# A minibinder against the helical face of an Actinomycetes sigma factor

The binder covered a mostly helical surface of a sigma factor from Actinomycetes, where nonpolar side chains lay among several arginines, and reached over an adjoining loop.

Target sequence: MAGSLQRPSEVRGGDSAAIRDESSRSLTDSDWQTHRAAVYGVAYRILGTVTEAEDVTQEVWLRVATVDISAVRDLRAWLVTLSARTSYN

Starting minibinder, 89 residues: QKKRGRKFSLREKKERLRPIFEKLFEKAPALIIDPDAAAERGLPAAWDNYADDAPLAAFVTLLEAVIDAWFNLDEISDETLEKLFKAVQ

A model of the two together, with the target as the first chain:
Amino acid sequence: MAGSLQRPSEVRGGDSAAIRDESSRSLTDSDWQTHRAAVYGVAYRILGTVTEAEDVTQEVWLRVATVDISAVRDLRAWLVTLSARTSYN
Amino acid sequence: QKKRGRKFSLREKKERLRPIFEKLFEKAPALIIDPDAAAERGLPAAWDNYADDAPLAAFVTLLEAVIDAWFNLDEISDETLEKLFKAVQ
Repeated sequence: MAGSLQRPSEVRGGDSAAIRDESSRSLTDSDWQTHRAAVYGVAYRILGTVTEAEDVTQEVWLRVATVDISAVRDLRAWLVTLSARTSYN
Repeated sequence: QKKRGRKFSLREKKERLRPIFEKLFEKAPALIIDPDAAAERGLPAAWDNYADDAPLAAFVTLLEAVIDAWFNLDEISDETLEKLFKAVQ
């Protein structure tokens, strides 16, 4: 039987309270509204039509809605880059 | 005869700038998020590869310059295109 590296009974609520705040974050509607125009503008500049730029903008949203963004240091840069790659393809 | 600028179709823009975009995105797999792979792991893959913001900012600056060249292709010089091609190497 392995040594007990996990001591299940000694941890109190005070020690575990701060662990989950910083480790996971999803893109909020506010984040998206802040950056949607940049995503669209990149797509439009590459594709040249409103319809295609709107399609890419929605595809970017759908892809990033499931991504943990807590490690993203520059949200605009990330979204613009994704928009460009999606539009080019 | 008076209009010096040619208007490039989307197909012509792709033909002229494909080497630049493909090099940019070829180098970028270590720099750009694959949202599907990142979602499976719960992390944005491209941003995980940066120890600081400087390589990311340089990449985004270059990407935006390439998008500007794409959008303004009928106005930019061959010298500017050559500089962009060298920059993405």

At the start, binder helix 1 laid Phe21 and Phe25 against target Tyr88, and a binder loop placed Trp47 on target Val72 and Arg73. Helix 3 met target Val42, Ile46, Ala77, Thr81 and Ala84 with hydrophobic side chains, while its Asp53, Glu64 and Asp68 paired with target Arg73, Arg76 and Arg45, respectively.

All structures and binding outcomes here were predictions, with no measurements behind them. Each variant was compared with its parent, the best design so far. Residues belong to the binder unless marked as the target's.

## Helix 1 and the surface around target Arg85

Pro29Asp + Ile33Pro was predicted to bind better. Pro29 in helix 1 had lacked a steady partner, whereas the aspartate formed a salt bridge with target Arg85. In the following loop, Ile33 had only grazed target Trp78, and Pro33 made a backbone hydrogen bond to it, perhaps because proline stiffened the loop. Leu56 also gained target Asp74, and Leu63 gained target Val80. Neither change could be credited alone, and both entered the parent.

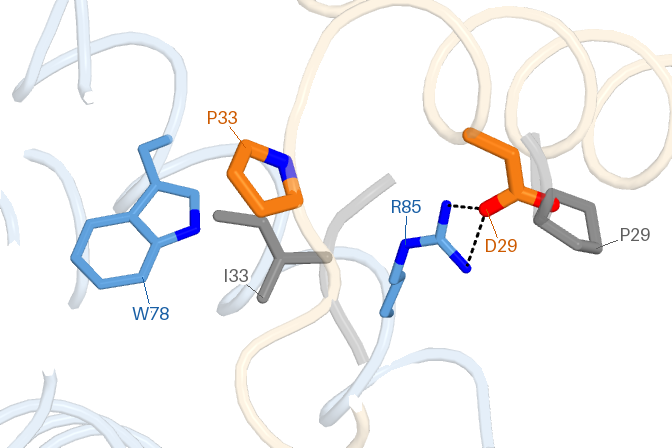
Ile33Pro and Pro29Asp beside target Trp78 and Arg85, with old side chains in gray, new ones in orange and target residues in blue. Throughout, dashed lines are the polar contacts of just the one model drawn; the text follows the consensus of the predictions, so the two can differ.

Phe21Leu + Phe25Tyr + Ala38Gln + Leu56Ile ranked far lower. In the parent, both phenylalanines had rested on target Tyr88, and Phe25 had also covered target Ala84 and Arg85. Ala38 in helix 2 had skimmed target Val67, while Leu56 in helix 3 had met target Asp74 and Ala77. The variant could not be placed reliably, so disruption of the aromatic cluster was only a possible cause.

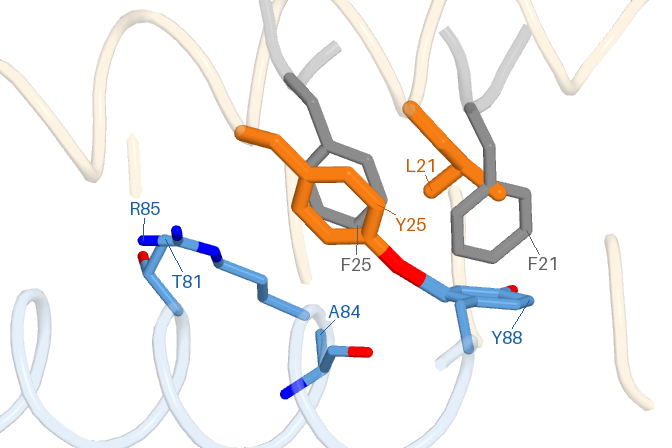
Phe25Tyr and Phe21Leu with target Thr81, Ala84, Arg85 and Tyr88.

Phe25Ser + Leu56Val + Glu64Gln + Asp68Trp was expected to hurt greatly. It removed the Phe25 ring, shortened the side chain facing target Asp74 and Ala77, and took away the charges paired with target Arg76 and Arg45. No dependable complex emerged, and lost packing, lost salt bridges or both could have been responsible.

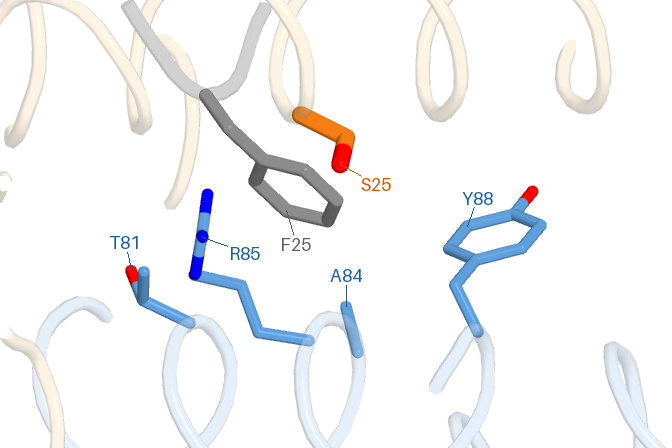
Phe25Ser with target Thr81, Ala84, Arg85 and Tyr88.

## The central helices and their flanking loops

With Ala28Tyr + Pro35Ile + Trp47Phe + Asp68Gln, the design was far less likely to bind, by the model. Ala28 had sat just within reach of target Thr81 and Arg85, where a tyrosine might not fit. Pro35 had lain on target Trp78 and Leu82, Trp47 had covered target Ala71, Val72 and Trp78, and Asp68 had paired with target Arg45. The new arrangement was too uncertain to separate these effects.

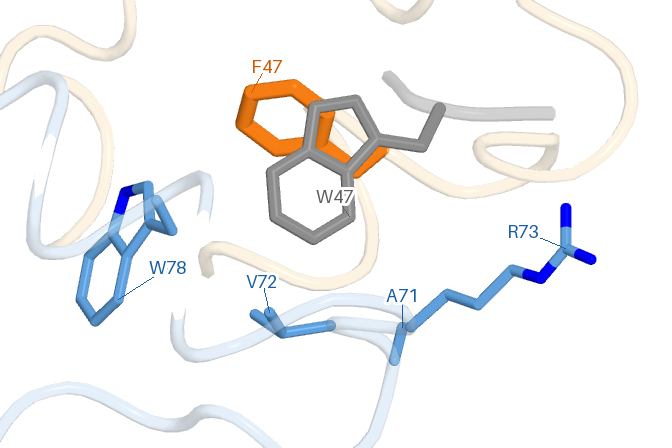
Trp47Phe with target Ala71, Val72, Arg73 and Trp78.

Ala28Tyr + Ile67Gln was predicted to be very harmful. Ile67 in helix 3 had leaned on target Val42 and Arg45, and a polar amide would probably pay a price for shedding water there. Crowding by Tyr28 in helix 1 was equally plausible, since the previous variant shared it. There was no trustworthy pose to decide between them.

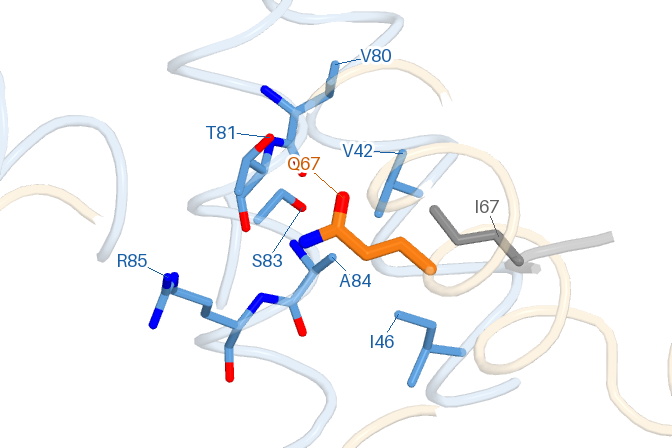
Ile67Gln laid onto the parent's pose, near target Val42, Ile46, Val80 and Ala84.

The prediction for Phe25Glu + Pro35Met was much worse binding. Glutamate might in principle have paired with target Arg85, but it lacked the flat surface that Phe25 spread over target Ala84, Arg85 and Tyr88. Methionine replaced a rigid helix 2 residue beside target Trp78 and Leu82 with a flexible one. The model found no convincing placement.

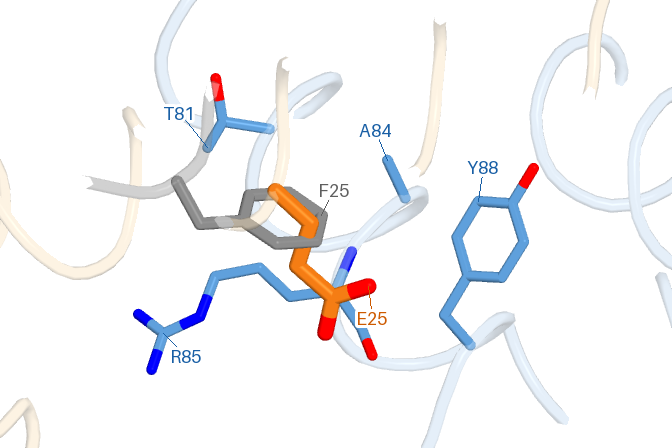
Phe25Glu with target Thr81, Ala84, Arg85 and Tyr88.

Ala38Leu + Leu63Phe ranked higher and became the parent. Leu38 settled against target Val67, which alanine had hardly reached. In helix 3, Phe63 kept the leucine's contacts with target Val80 and Thr81 and extended to target Val42 and Ala84. Both larger side chains may have filled spare room over nonpolar surface.

Elsewhere, Asp34 gained a salt bridge with target Arg63, and Trp70 a hydrogen bond to the backbone of target Arg45. Trp47, Leu56 and Phe59 lost their packing against target Trp78, Ala77 and Thr81, respectively.

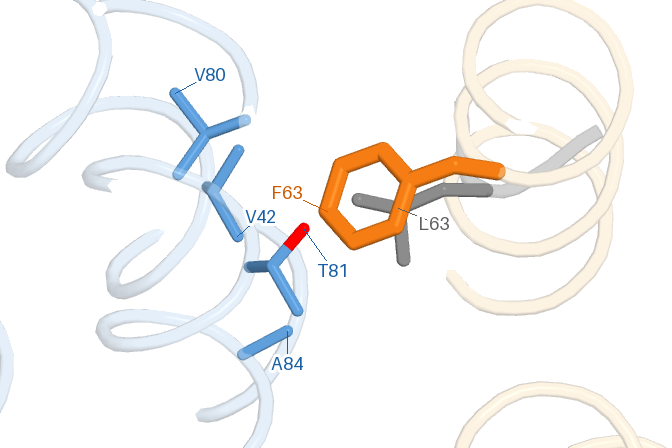
Leu63Phe with target Val42, Val80, Thr81 and Ala84.

Leu10Val + Asp29Lys + Glu40Arg + Asp53Pro was predicted to bind far worse. Lys29 put a positive charge where aspartate had paired with target Arg85, and Pro53 removed the acid facing target Arg73. Leu10 had touched target Leu47, while Glu40 had held no lasting contact. Poorer charge matching seemed a likely cause, although the variant's geometry remained unresolved.

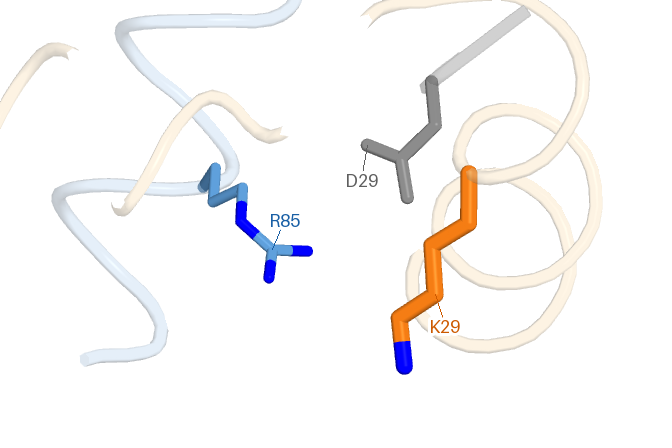
Asp29Lys with target Arg85.

## The loops around target Trp78 and Arg73

Ile32Phe + Pro33Lys + Leu38Met + Glu64Val ranked much lower. Ile32 had nestled against target Ala77, Trp78 and Thr81, a site that may have been too tight for phenylalanine. The other changes replaced the proline bonded to target Trp78, the leucine on target Val67 and the acid paired with target Arg76. Without a credible complex, none could be singled out.

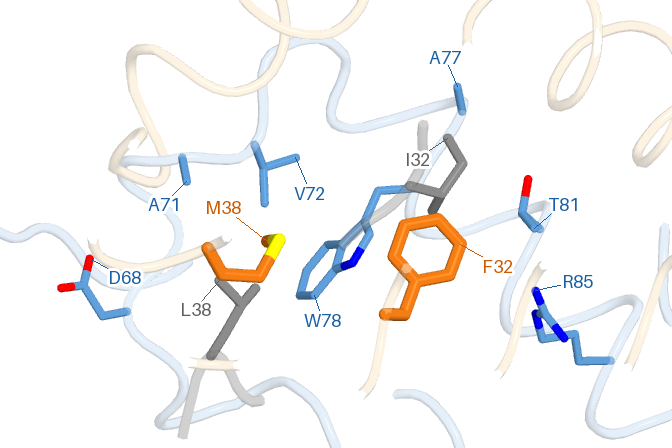
Ile32Phe and Leu38Met laid onto the parent's pose, near target Ala71, Val72, Ala77, Trp78 and Thr81.

Ile32Leu + Leu43Pro + Tyr50Pro + Ala51Gly was predicted to be helpful, and all four loop changes were carried forward. Leu32 still met target Ala77, Trp78 and Thr81, and Pro43 still met target Ala71. Pro50 gave up the tyrosine's packing and backbone hydrogen bond with target Arg73, while position 51 stayed at the fringe of that arginine. The contacts did not explain the gain; the prolines and glycine may have favored a suitable loop shape.

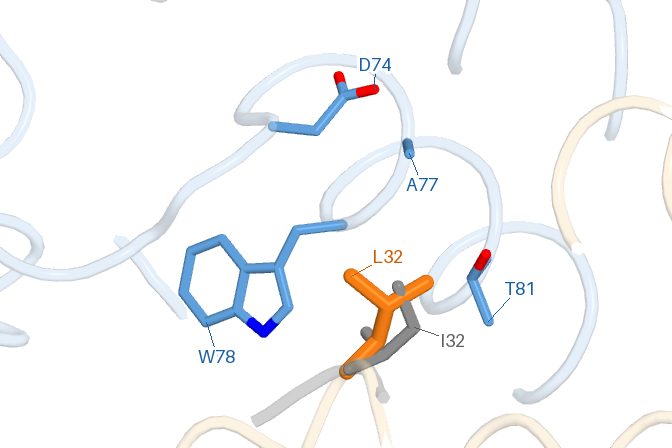
Ile32Leu with target Asp74, Ala77, Trp78 and Thr81.

By the model, Pro33Phe + Asp36Ser made binding far less likely. Phe33 reached target Val67, Ala71 and Val72 but lost the backbone hydrogen bond to target Trp78, and Ser36 dropped a salt bridge from helix 2 to target Arg63. The binder shifted: helix 1 gained contacts with target Thr81 and Tyr88, while Pro35 left target Trp78 and Leu82, and Trp70 lost its bond to target Arg45. The new contacts apparently did not repay those lost.

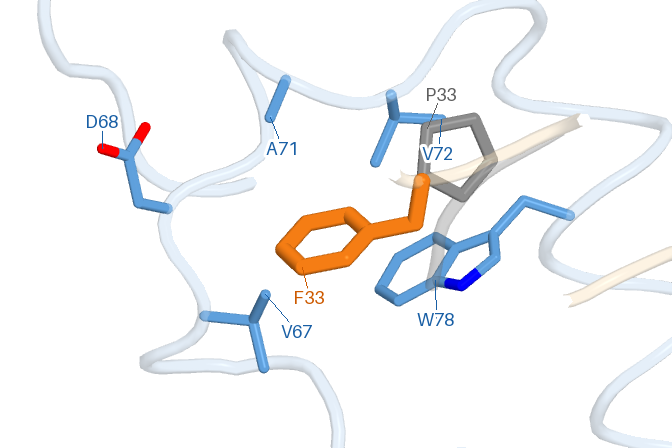
Pro33Phe with target Val67, Ala71, Val72 and Trp78, the parent laid onto the new pose.

Trp47Pro + Phe71His was predicted to be harmless, ranking about level with the parent, which was kept. Pro47 abandoned the tryptophan's contacts with target Ala71, Val72 and Arg73, while Pro43 picked up target Asp68. In helix 3, His71 lay against target Arg45 as phenylalanine had. Despite its size, the loop tryptophan appeared dispensable in this setting.

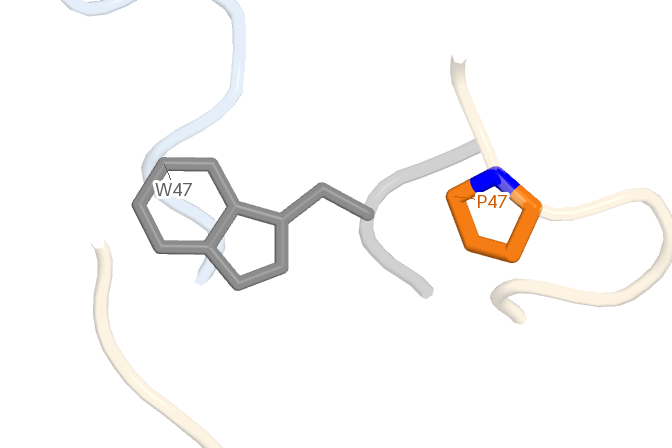
Trp47Pro with the parent laid onto the new pose and no target residue near enough to draw.

## The helical face from target Arg45 to Tyr88

Leu10Ile + Phe59Ala was expected to hurt badly. Leu10 in helix 1 had contacted target Leu47, and Phe59 in helix 3 had only brushed target Thr81. These modest contacts hardly explained why the variant had no reliable placement. Phe59 may have supported the binder's own fold, though its change was not tested alone.

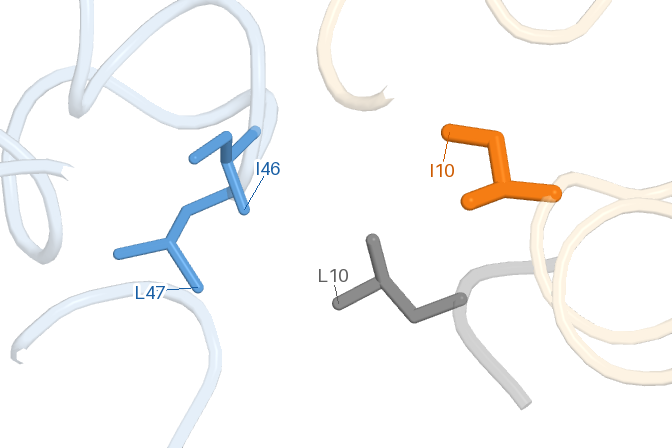
Leu10Ile laid onto the parent's pose, beside target Ile46 and Leu47.

Leu32Gly + Phe71Glu was predicted to bind worse. Glycine lost the loop's hold on target Ala77, Trp78 and Thr81 at position 32. Glu71 stayed against target Arg45 and added a salt bridge to it. The new charge pair seemed insufficient to offset the missing leucine, although losing the ring at 71 could also have contributed.

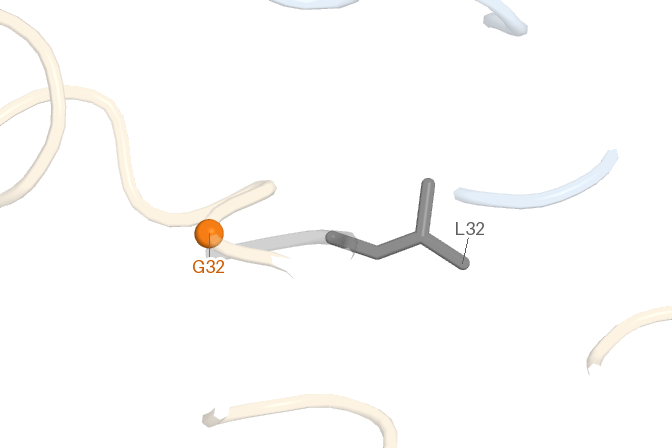
Leu32Gly with the parent laid onto the new pose and no target residue within drawing range.

Asp29Pro + Pro43Glu ranked far below the parent. Restoring the original proline at 29 removed the salt bridge with target Arg85, and Glu43 no longer held target Ala71. The binder moved, and Trp70 lost its hydrogen bond to the backbone of target Arg45. This fitted a preference for an acid at 29, but a charge beside the small nonpolar alanine may also have been costly.

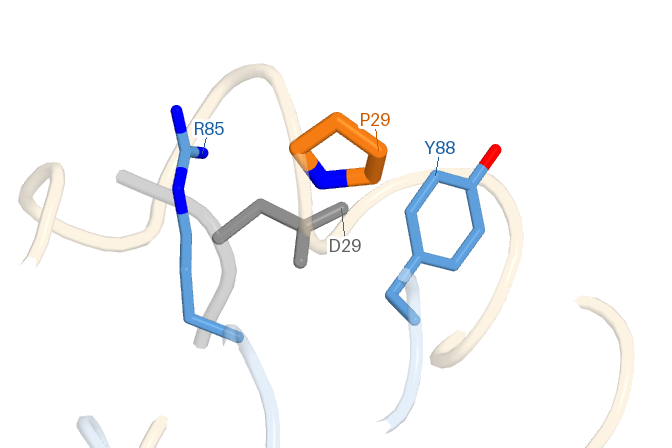
Asp29Pro with target Arg85 and Tyr88, the parent laid onto the new pose.

Leu10Glu + Lys14Gly + Phe25Tyr + Trp70Ile was predicted to be severely harmful. Lys14, Phe25 and Trp70 had all gathered around target Tyr88, with Lys14 bonded to its backbone. Trp70 had also donated hydrogen bonds to the backbone of target Arg45 and Ile46, which an isoleucine side chain cannot do. Glu10 brought a charge to the position facing target Leu47. The complex was left undefined, plausibly because neighboring supports went together.

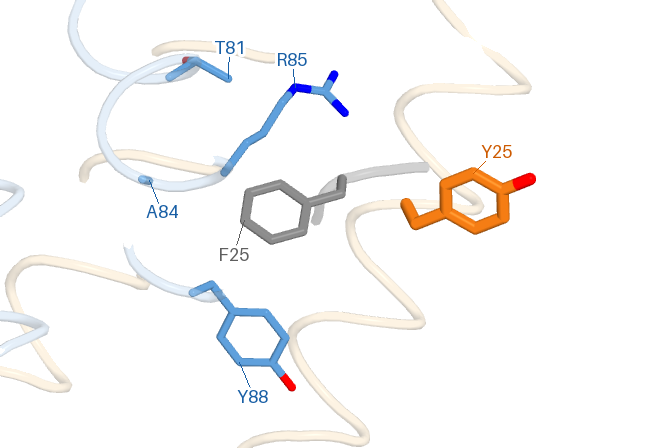
Phe25Tyr laid onto the parent's pose, with target Thr81, Ala84, Arg85 and Tyr88.

Pro35Ile + Asp52Asn + Ile67Leu + Phe71Tyr was expected neither to help nor to hurt, and was not retained. Ile35 kept target Arg63, Trp78 and Leu82 and added target Val64. Leu67 kept target Arg45 and Ile46 and added target Val42, while Tyr71 remained on target Arg45, which gained a salt bridge from Glu64. Asn52 lost a backbone hydrogen bond to target Arg73. Similar chemistry seemed to preserve the interface, with no net benefit from the extra contacts.

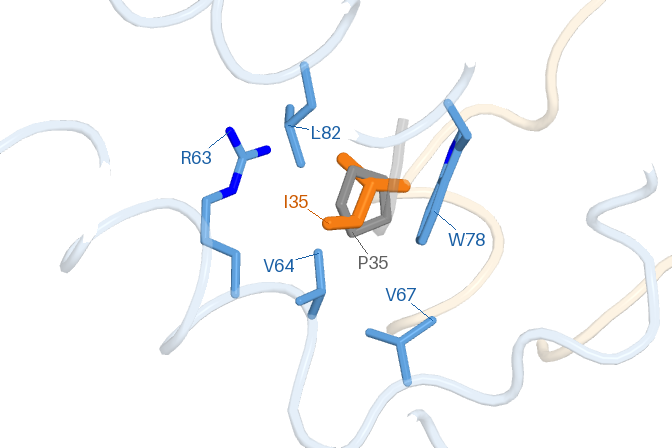
Pro35Ile with target Arg63, Val64, Val67, Trp78 and Leu82.

## The contact with target Leu47

Leu10Met + Asn49Gln ranked about the same, leaving the parent in place. Methionine maintained the hydrophobic contact with target Leu47. Gln49 lost a backbone hydrogen bond from the loop to target Arg73, and Pro33 gained target Val72. Other bonds to that arginine may have made this one expendable.

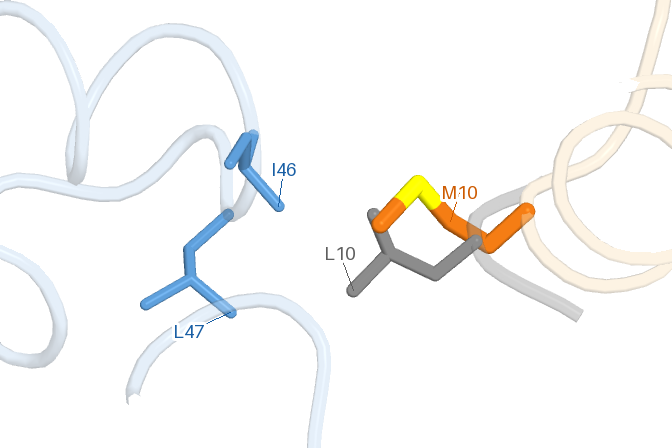
Leu10Met with target Ile46 and Leu47.

Leu10Val + Lys86Ala was predicted to be harmless but no better, and was not adopted. Valine still reached target Leu47, and position 86 in helix 4 had no steady target partner before or after. This tolerance suggested that the earlier large losses involving Leu10Val or Leu10Ile owed more to the accompanying changes.

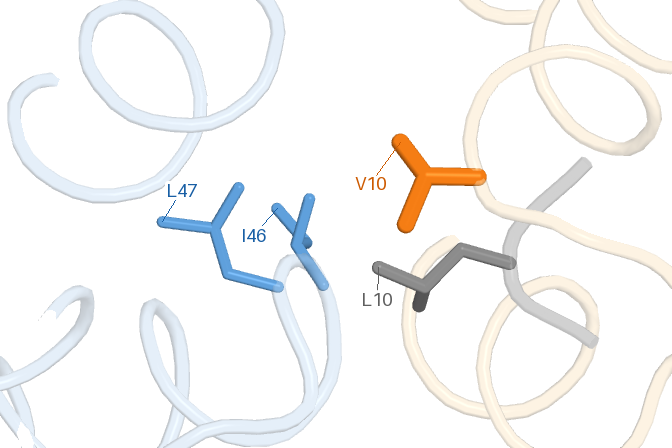
Leu10Val with target Ile46 and Leu47.

## The whole interface

The best design carried Pro29Asp + Ile32Leu + Ile33Pro + Ala38Leu + Leu43Pro + Tyr50Pro + Ala51Gly + Leu63Phe. It ranked far higher than the start, and its interface was predicted with confidence.

Final sequence: QKKRGRKFSLREKKERLRPIFEKLFEKADALLPDPDALAERGPPAAWDNPGDDAPLAAFVTLFEAVIDAWFNLDEISDETLEKLFKAVQ

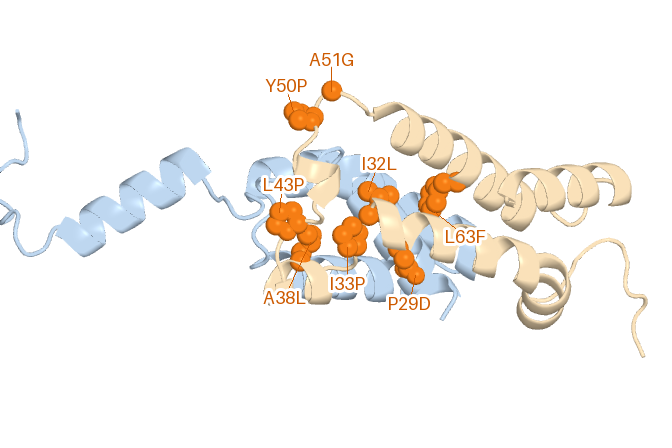
The final complex, with the target in pale blue, the binder in pale orange and side chains that differ from the start as orange spheres.

The predictions favored a well-filled hydrophobic center: Phe63 across target Val42, Val80, Thr81 and Ala84, Leu32 against target Ala77, Trp78 and Thr81, and Leu38 on target Val67. Beside it, the aromatic Phe21, Phe25 and Trp70 surrounded target Tyr88, and Pro33 presented its backbone to target Trp78. They also favored acids opposite the arginines, with Asp29, Asp36, Asp53, Glu64 and Asp68 facing target Arg85, Arg63, Arg73, Arg76 and Arg45, respectively. Because changes always came in groups, each position's share remained an inference.

There was room for leucine, methionine or valine at 10, isoleucine or leucine at 67, several aromatic rings at 71, and some variation in the loop near target Arg73. The combinations to avoid, by the model, were those that replaced Phe25 or Pro33, removed or reversed the paired acids, stripped the side chains from Leu32 or Phe59, or put tyrosine at 28. Added contacts alone did not ensure better predicted binding; the favored design matched nonpolar surface with fitted side chains and kept its acids on the target's arginines.